The target is a CdiI immunity protein domain-containing protein from Actinomycetes, possibly just one domain of it.

Target sequence: MIRDQVREFVRLGCPLPSEQDNSEEGDEAFDEMERALHAIEKPVTDEEARLLVTCFGDDDCFGLAWTLLHLVESAPSPVVTSRPADDANTWISRLWMRYQNSLAG

Starting minibinder, 83 residues: MKLSIEEKIREKRIRSLRRQLQRLLYPYWKKNAPNPDDDEIPTAFYEFTRSLLQSLSLEELEEAVERLSKNPEEIREYLEKHQ

Co-folded model of the target and the binder:
Amino acid sequence: MIRDQVREFVRLGCPLPSEQDNSEEGDEAFDEMERALHAIEKPVTDEEARLLVTCFGDDDCFGLAWTLLHLVESAPSPVVTSRPADDANTWISRLWMRYQNSLAG
Amino acid sequence: MKLSIEEKIREKRIRSLRRQLQRLLYPYWKKNAPNPDDDEIPTAFYEFTRSLLQSLSLEELEEAVERLSKNPEEIREYLEKHQ
């Protein structure tokens, strides 16, 4: 099940805008995505997490990308379960590394 | 209720200034983090700036961006004052 709030976030601003995006469109996208992201209650479902994980950009988005990462991690199952390619999005690699670390005992 | 043209221009200016202020502050915040891999550092920045940016008037945003872009050594004091 994918809640309306998750669909709205993905529709509005996938991917998150870059910190270096000086455009009016980027400024508006940040505000809209911030609002939509906070409308999503934890935990997310596995289906929701698979959709949300496509929304990472290239940088921290002033920390908002970490909010997204923690939301994805709230799913019952990890989304990234195999080692990503060396050129994968940094956030996909980060999800994999954090999952591996959670298994360390 | 729809915003007038003047109100839309004002809101665009505020959004632009908020992002400009974040671009000025975040490099300092990251550089001075004791553990750069700690997800608490960017999360704390986001929560701090979310509250701060919503509290600042247009005039306060304009003053902050102009002053800190010309005098980046003042960023530390600015952050301490608003925490």

All structures and binding outcomes here are computed predictions, with nothing measured in an assay. Residues belong to the binder unless described as the target's.

The starting design meets the target with two helices. From the first, Lys12 and Arg19 form salt bridges with target Glu24 and Asp31, while Arg23 and Tyr26 reach the loops carrying target Asp21, Asp60 and Phe62. From the second, Asp39 pairs with target Arg98, Pro42 rests against target Trp66, and Tyr46 and Arg50 engage target Glu34 and His38.

## Variant 1

What happens with alanine in place of Ser16, lysine in place of Arg23 and glutamine in place of Tyr46?

Result: Predicted affinity falls, and the starting design remains the current lead. Gln46 trades tyrosine's hydrogen bonds with target Glu34 and His38 for bonds with target Gly63 and Thr67. Lys23 bonds to target Asn22 instead of the backbone at target Glu19 and Asp21. Either exchange could be costly, while position 16 only grazes target Asp27 in both designs.

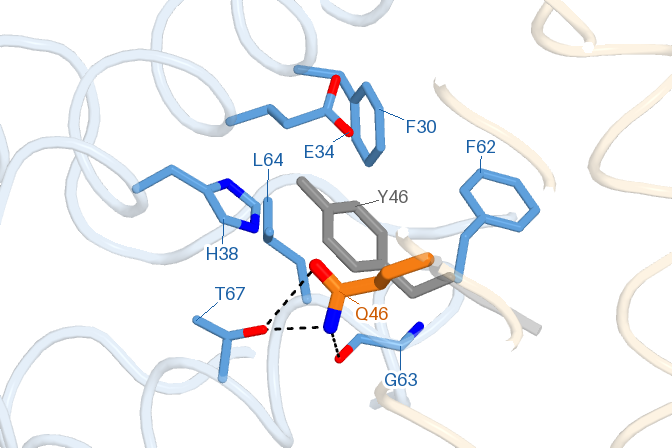
Glutamine in place of Tyr46 near target Glu34, His38, Gly63 and Thr67, with the old side chain gray, the new one orange and target residues blue. Here and below, any dashes link polar atoms that lie close in one sampled model; a bond that most other predictions lack is treated as absent in the text.

## Variant 2

How does the design fare with leucine in place of Arg19, glutamate in place of Asp39 and arginine in place of Pro42?

Result: It comes out far behind in the prediction, with no reliable placement on the target. Leucine cannot reproduce Arg19's salt bridge with target Asp31, and longer side chains at 39 and 42 may crowd target Trp66. Their separate effects are unknown.

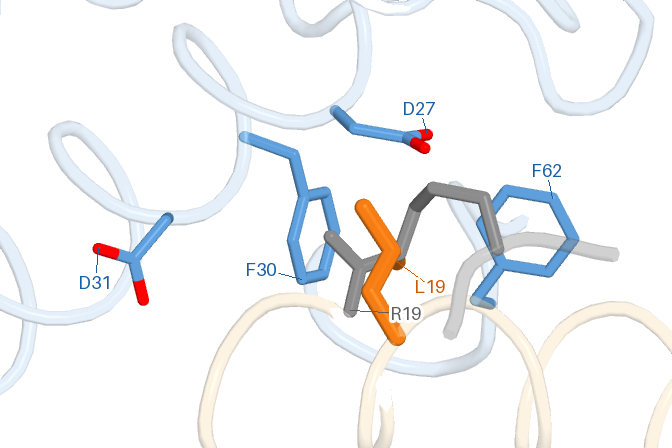
Leucine in place of Arg19, with target Asp27, Phe30 and Asp31.

## Variant 3

What follows from alanine in place of Ile9, methionine in place of Thr49 and lysine in place of Glu80?

Result: Predicted affinity rises, making this the current lead. None of these positions touches the target consistently, before or after. Elsewhere, Arg15 and Lys30 gain salt bridges with target Asp31 and Asp60, while Tyr46 loses its hydrogen bond to target His38. The benefit may be indirect, and no single mutation can be credited.

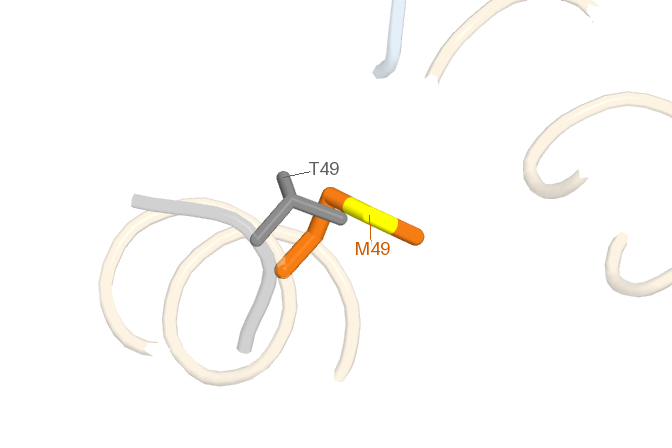
Methionine in place of Thr49, with no target residue close enough to show.

## Variant 4

What does asparagine in place of Arg50 do?

Result: The mutation is predicted to be strongly deleterious. Arg50 lies against target His38 and forms a salt bridge with target Glu34, whereas the short, neutral asparagine holds neither. The binder shifts, and Arg15 and Arg19 lose their bridges to target Asp31, suggesting that Arg50 helps position the whole interface.

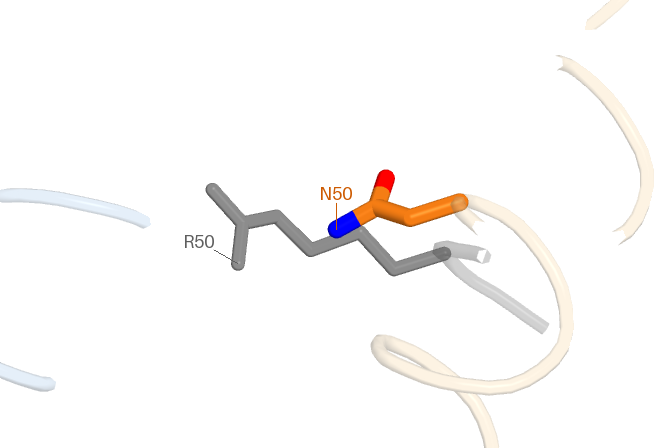
Asparagine in place of Arg50, with the old binder overlaid on the new pose and no target residue near enough to draw.

## Variant 5

What about glutamate in place of Ile5, isoleucine in place of Ala9 and glycine in place of Met49?

Result: Predicted affinity falls sharply. The contacts do not explain this, as none of these positions steadily meets the target in either design. Glycine might weaken the second helix just beside Arg50, but that is an inference.

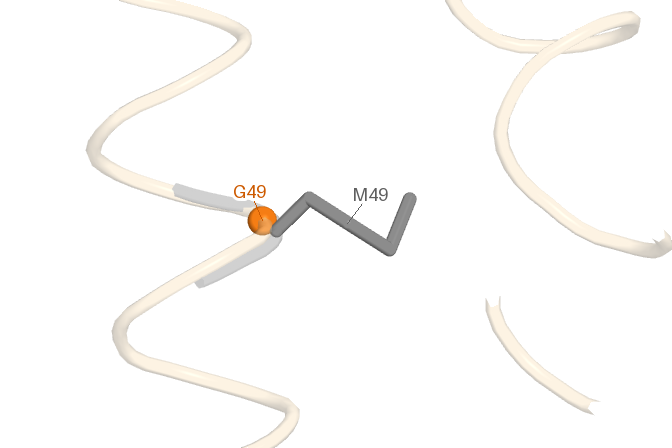
Glycine in place of Met49, with no target residue in drawing range.

## Variant 6

What is the effect of glutamine in place of Tyr26, alanine in place of Lys30 and leucine in place of Tyr46?

Result: The variant falls far behind in the prediction. Gln26 keeps a hydrogen bond to target Asp60 but loses the ring's contact with target Glu19, Phe62 and Gly63. Ala30 gives up the salt bridge to target Asp60. Leu46 cannot hydrogen-bond to target Glu34 and now lies against target Gly63 and Trp66. The binder moves, plausibly because several supports go at once.

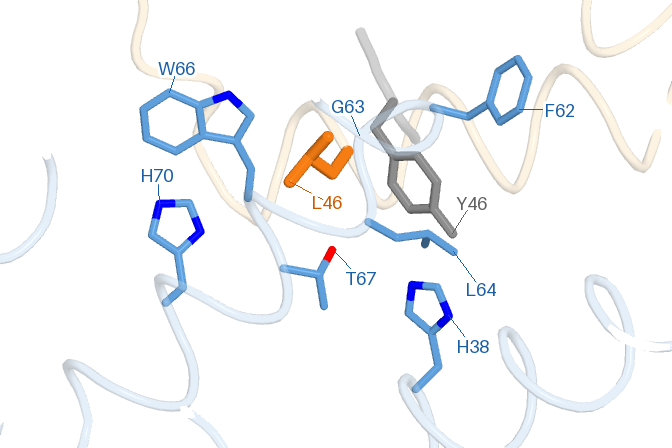
Leucine in place of Tyr46, among target His38, Gly63, Leu64 and Trp66.

## Variant 7

How does asparagine in place of Thr43 perform?

Result: This mutation is predicted to be deleterious. Thr43 sits against target His70, while asparagine hydrogen-bonds to target Thr67 instead. The binder repositions, breaking the bridges from Arg19 to target Asp31 and from Asp37 to target Arg94. The new bonds, including bridges from Arg18, apparently do not compensate.

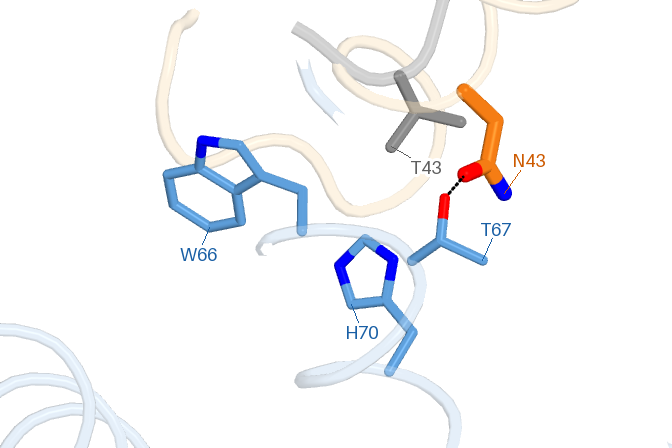
Asparagine in place of Thr43, beside target Trp66, Thr67 and His70.

## Variant 8

What happens with serine in place of Arg19?

Result: Predicted affinity drops steeply. Arginine stretches across target Asp27 and Phe30 to pair with target Asp31, but serine only brushes these residues. Lys12 also loses target Glu24. This lone mutation suggests that the acidic helix needs both length and positive charge opposite it.

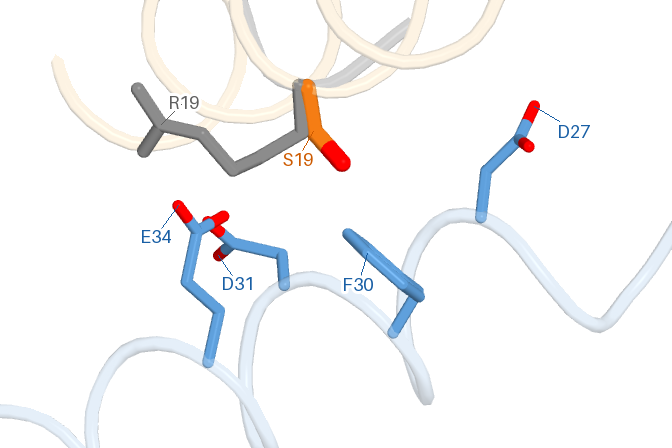
Serine in place of Arg19 near target Asp27, Phe30 and Asp31, with the old binder overlaid on the new pose.

## Variant 9

What comes of lysine in place of Arg15 and tyrosine in place of Arg19?

Result: The pair is predicted to be highly deleterious, and the binder finds no dependable position. Both arginines bridge to target Asp31 in the current lead. Lysine keeps the charge at 15, but tyrosine offers bulk without charge at 19, making it the likelier cause.

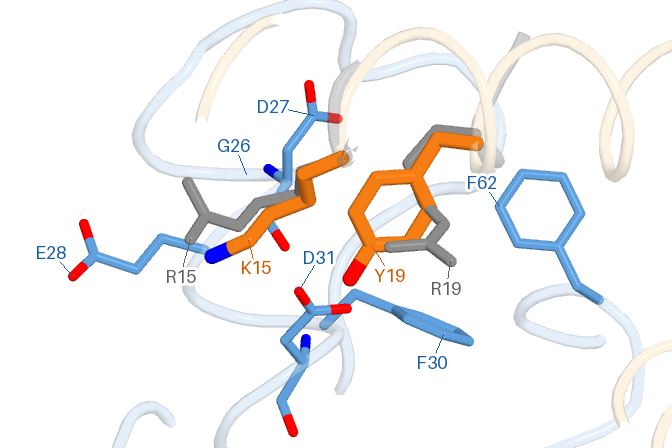
Lysine in place of Arg15 and tyrosine in place of Arg19, overlaid on the earlier pose by target Asp27, Glu28, Phe30 and Asp31.

## Variant 10

How do proline in place of Glu40 and histidine in place of Gln54 fare?

Result: The variant comes out ahead in the prediction and becomes the current lead. Position 40 has no lasting target contact either way, and His54 just grazes target Glu34, so contacts explain little. Proline may steady the start of the second helix, though neither mutation is tried alone.

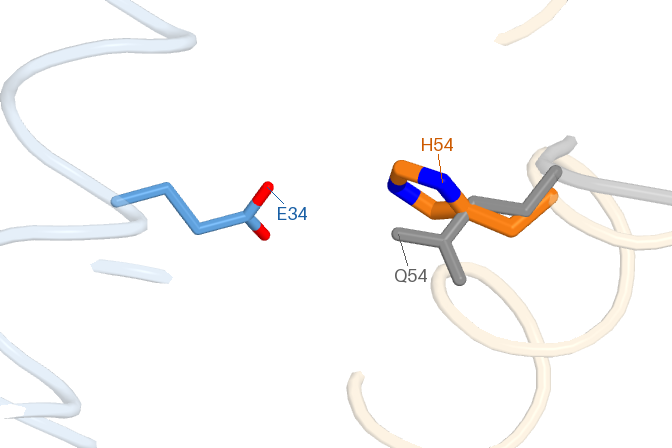
Histidine in place of Gln54, near target Glu34.

## Variant 11

What does alanine in place of Pro42 do?

Result: It is predicted to be beneficial and joins the current lead. Both residues rest against target Trp66. With alanine, Asp39 gains contact with target His70 and Ser16 hydrogen-bonds to target Asp27, although Arg23 loses a bond to target Asn22. A small, helix-friendly residue may let the binder settle better against the tryptophan.

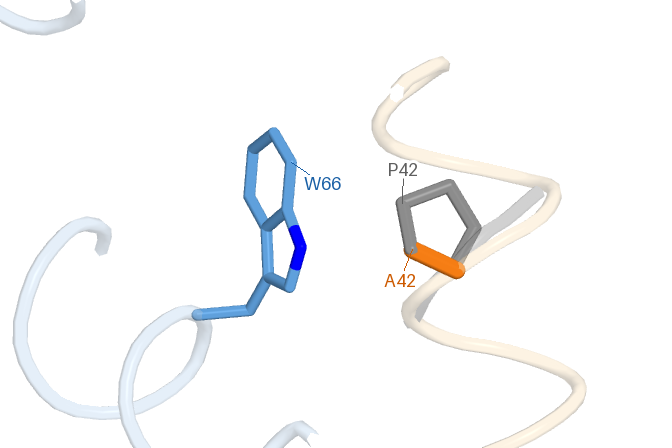
Alanine in place of Pro42, next to target Trp66.

## Variant 12

What follows from alanine in place of Lys12, glutamate in place of Pro40 and aspartate in place of Glu74?

Result: The combination is predicted to be neutral, so the current lead stays. Ala12 loses the salt bridge to target Glu24, while Arg15 gains one to target Asp31. Positions 40 and 74 remain without steady target contact. Neither Lys12 nor Pro40 appears essential here.

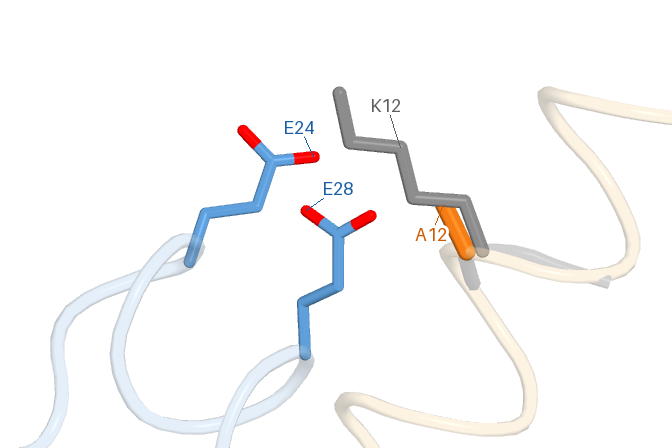
Alanine in place of Lys12, with target Glu24 and Glu28.

## Variant 13

What is the effect of proline in place of Asp37?

Result: Predicted affinity falls. From the loop between the helices, Asp37 forms a salt bridge with target Arg94, despite lying near the like-charged target Asp60. Proline makes no steady contact. Losing the polar link, or constraining the loop, probably outweighs any relief from repulsion.

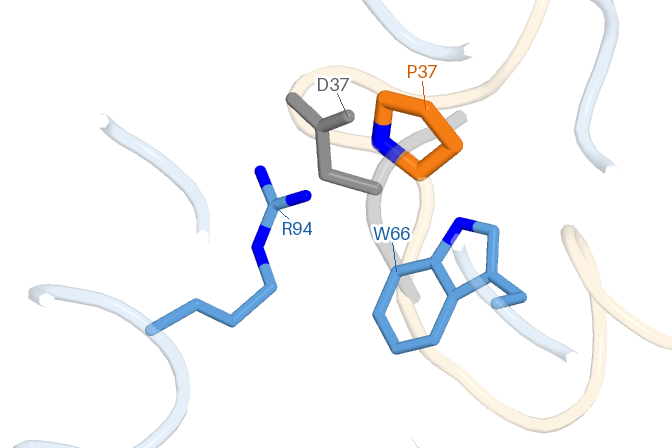
Proline in place of Asp37, near target Trp66 and Arg94.

## Variant 14

What about leucine in place of Lys12, glycine in place of Ser16 and aspartate in place of Ala42?

Result: This variant comes out far behind in the prediction. Leu12 and Gly16 lose their bonds to target Glu24 and Asp27, and Asp42 no longer rests on target Trp66. Variant 12 tolerates losing both bonds, so likelier causes are a charge facing the tryptophan or a glycine loosening the first helix.

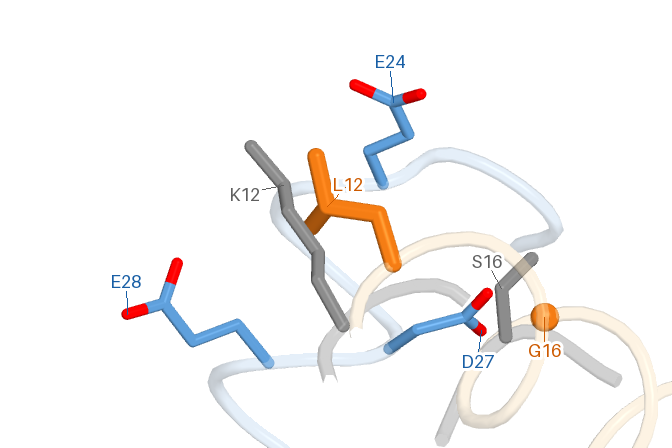
Leucine in place of Lys12 and glycine in place of Ser16, opposite target Glu24, Asp27 and Glu28.

## Variant 15

How does the design respond to glutamate in place of Arg23 and alanine in place of Lys30?

Result: Predicted affinity falls a long way, and no convincing complex emerges. In the current lead, Arg23 bonds to the backbone of target Asp21 and pairs with target Asp27, while Lys30 pairs with target Asp60. Removing both positive charges and adding a negative one probably sets up repulsion with this acidic surface.

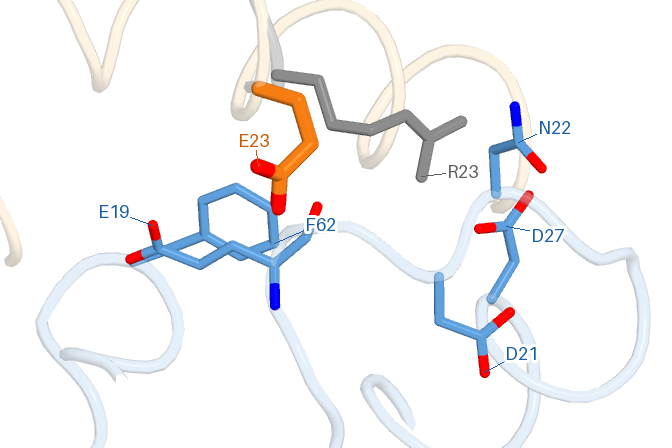
Glutamate in place of Arg23, overlaid on the earlier pose near target Glu19, Asp21, Asp27 and Phe62.

## Variant 16

What happens with phenylalanine in place of Tyr26 and asparagine in place of Asp37?

Result: Predicted affinity is about unchanged, and the current lead is kept. Phe26 loses the hydrogen bond to target Asp60 but still lies against target Glu19, Asp60 and Phe62. Asn37 replaces the salt bridge to target Arg94 with a hydrogen bond. The ring at 26 and a polar link at 37 seem sufficient, although the mutations could offset each other.

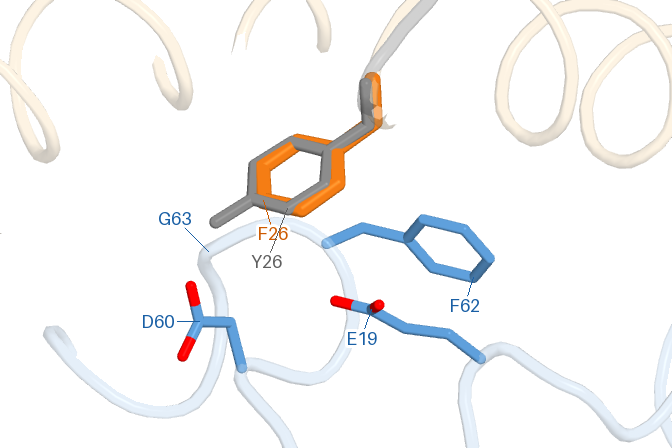
Phenylalanine in place of Tyr26, with target Glu19, Asp60, Phe62 and Gly63.

## What the predictions favor

The best design overall is variant 11, carrying Ala9, Pro40, Ala42, Met49, His54 and Lys80. It comes out far ahead of the start in the prediction, with a confidently modelled interface.

Final sequence: MKLSIEEKAREKRIRSLRRQLQRLLYPYWKKNAPNPDDDPIATAFYEFMRSLLHSLSLEELEEAVERLSKNPEEIREYLKKHQ

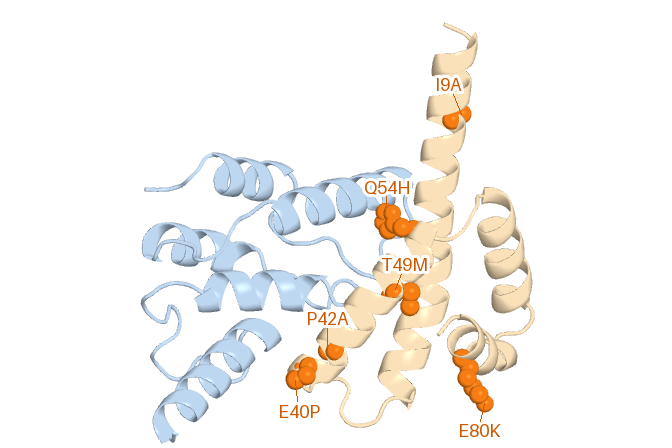
The final complex, with the target pale blue, the binder pale orange and side chains that differ from the start as orange spheres.

The predictions favor long, positive side chains facing the target's acidic surface. Arg19, opposite target Asp31, and Arg50, opposite target Glu34, have the clearest support from single mutations. Arg23 and Lys30 appear useful too, whereas Lys12 seems dispensable.

They also favor an aromatic ring at 26 against target Phe62, tyrosine at 46 by target Glu34 and His38, alanine at 42 against target Trp66, and threonine over asparagine at 43. Position 37 suits aspartate or asparagine reaching target Arg94, and the final design keeps Asp39 paired with target Arg98.

Avoid neutral replacements for Arg19 and Arg50, and proline at 37. On weaker evidence from combined mutations, avoid negative charge at 23, either charge at 42, and glycine within the two contacting helices.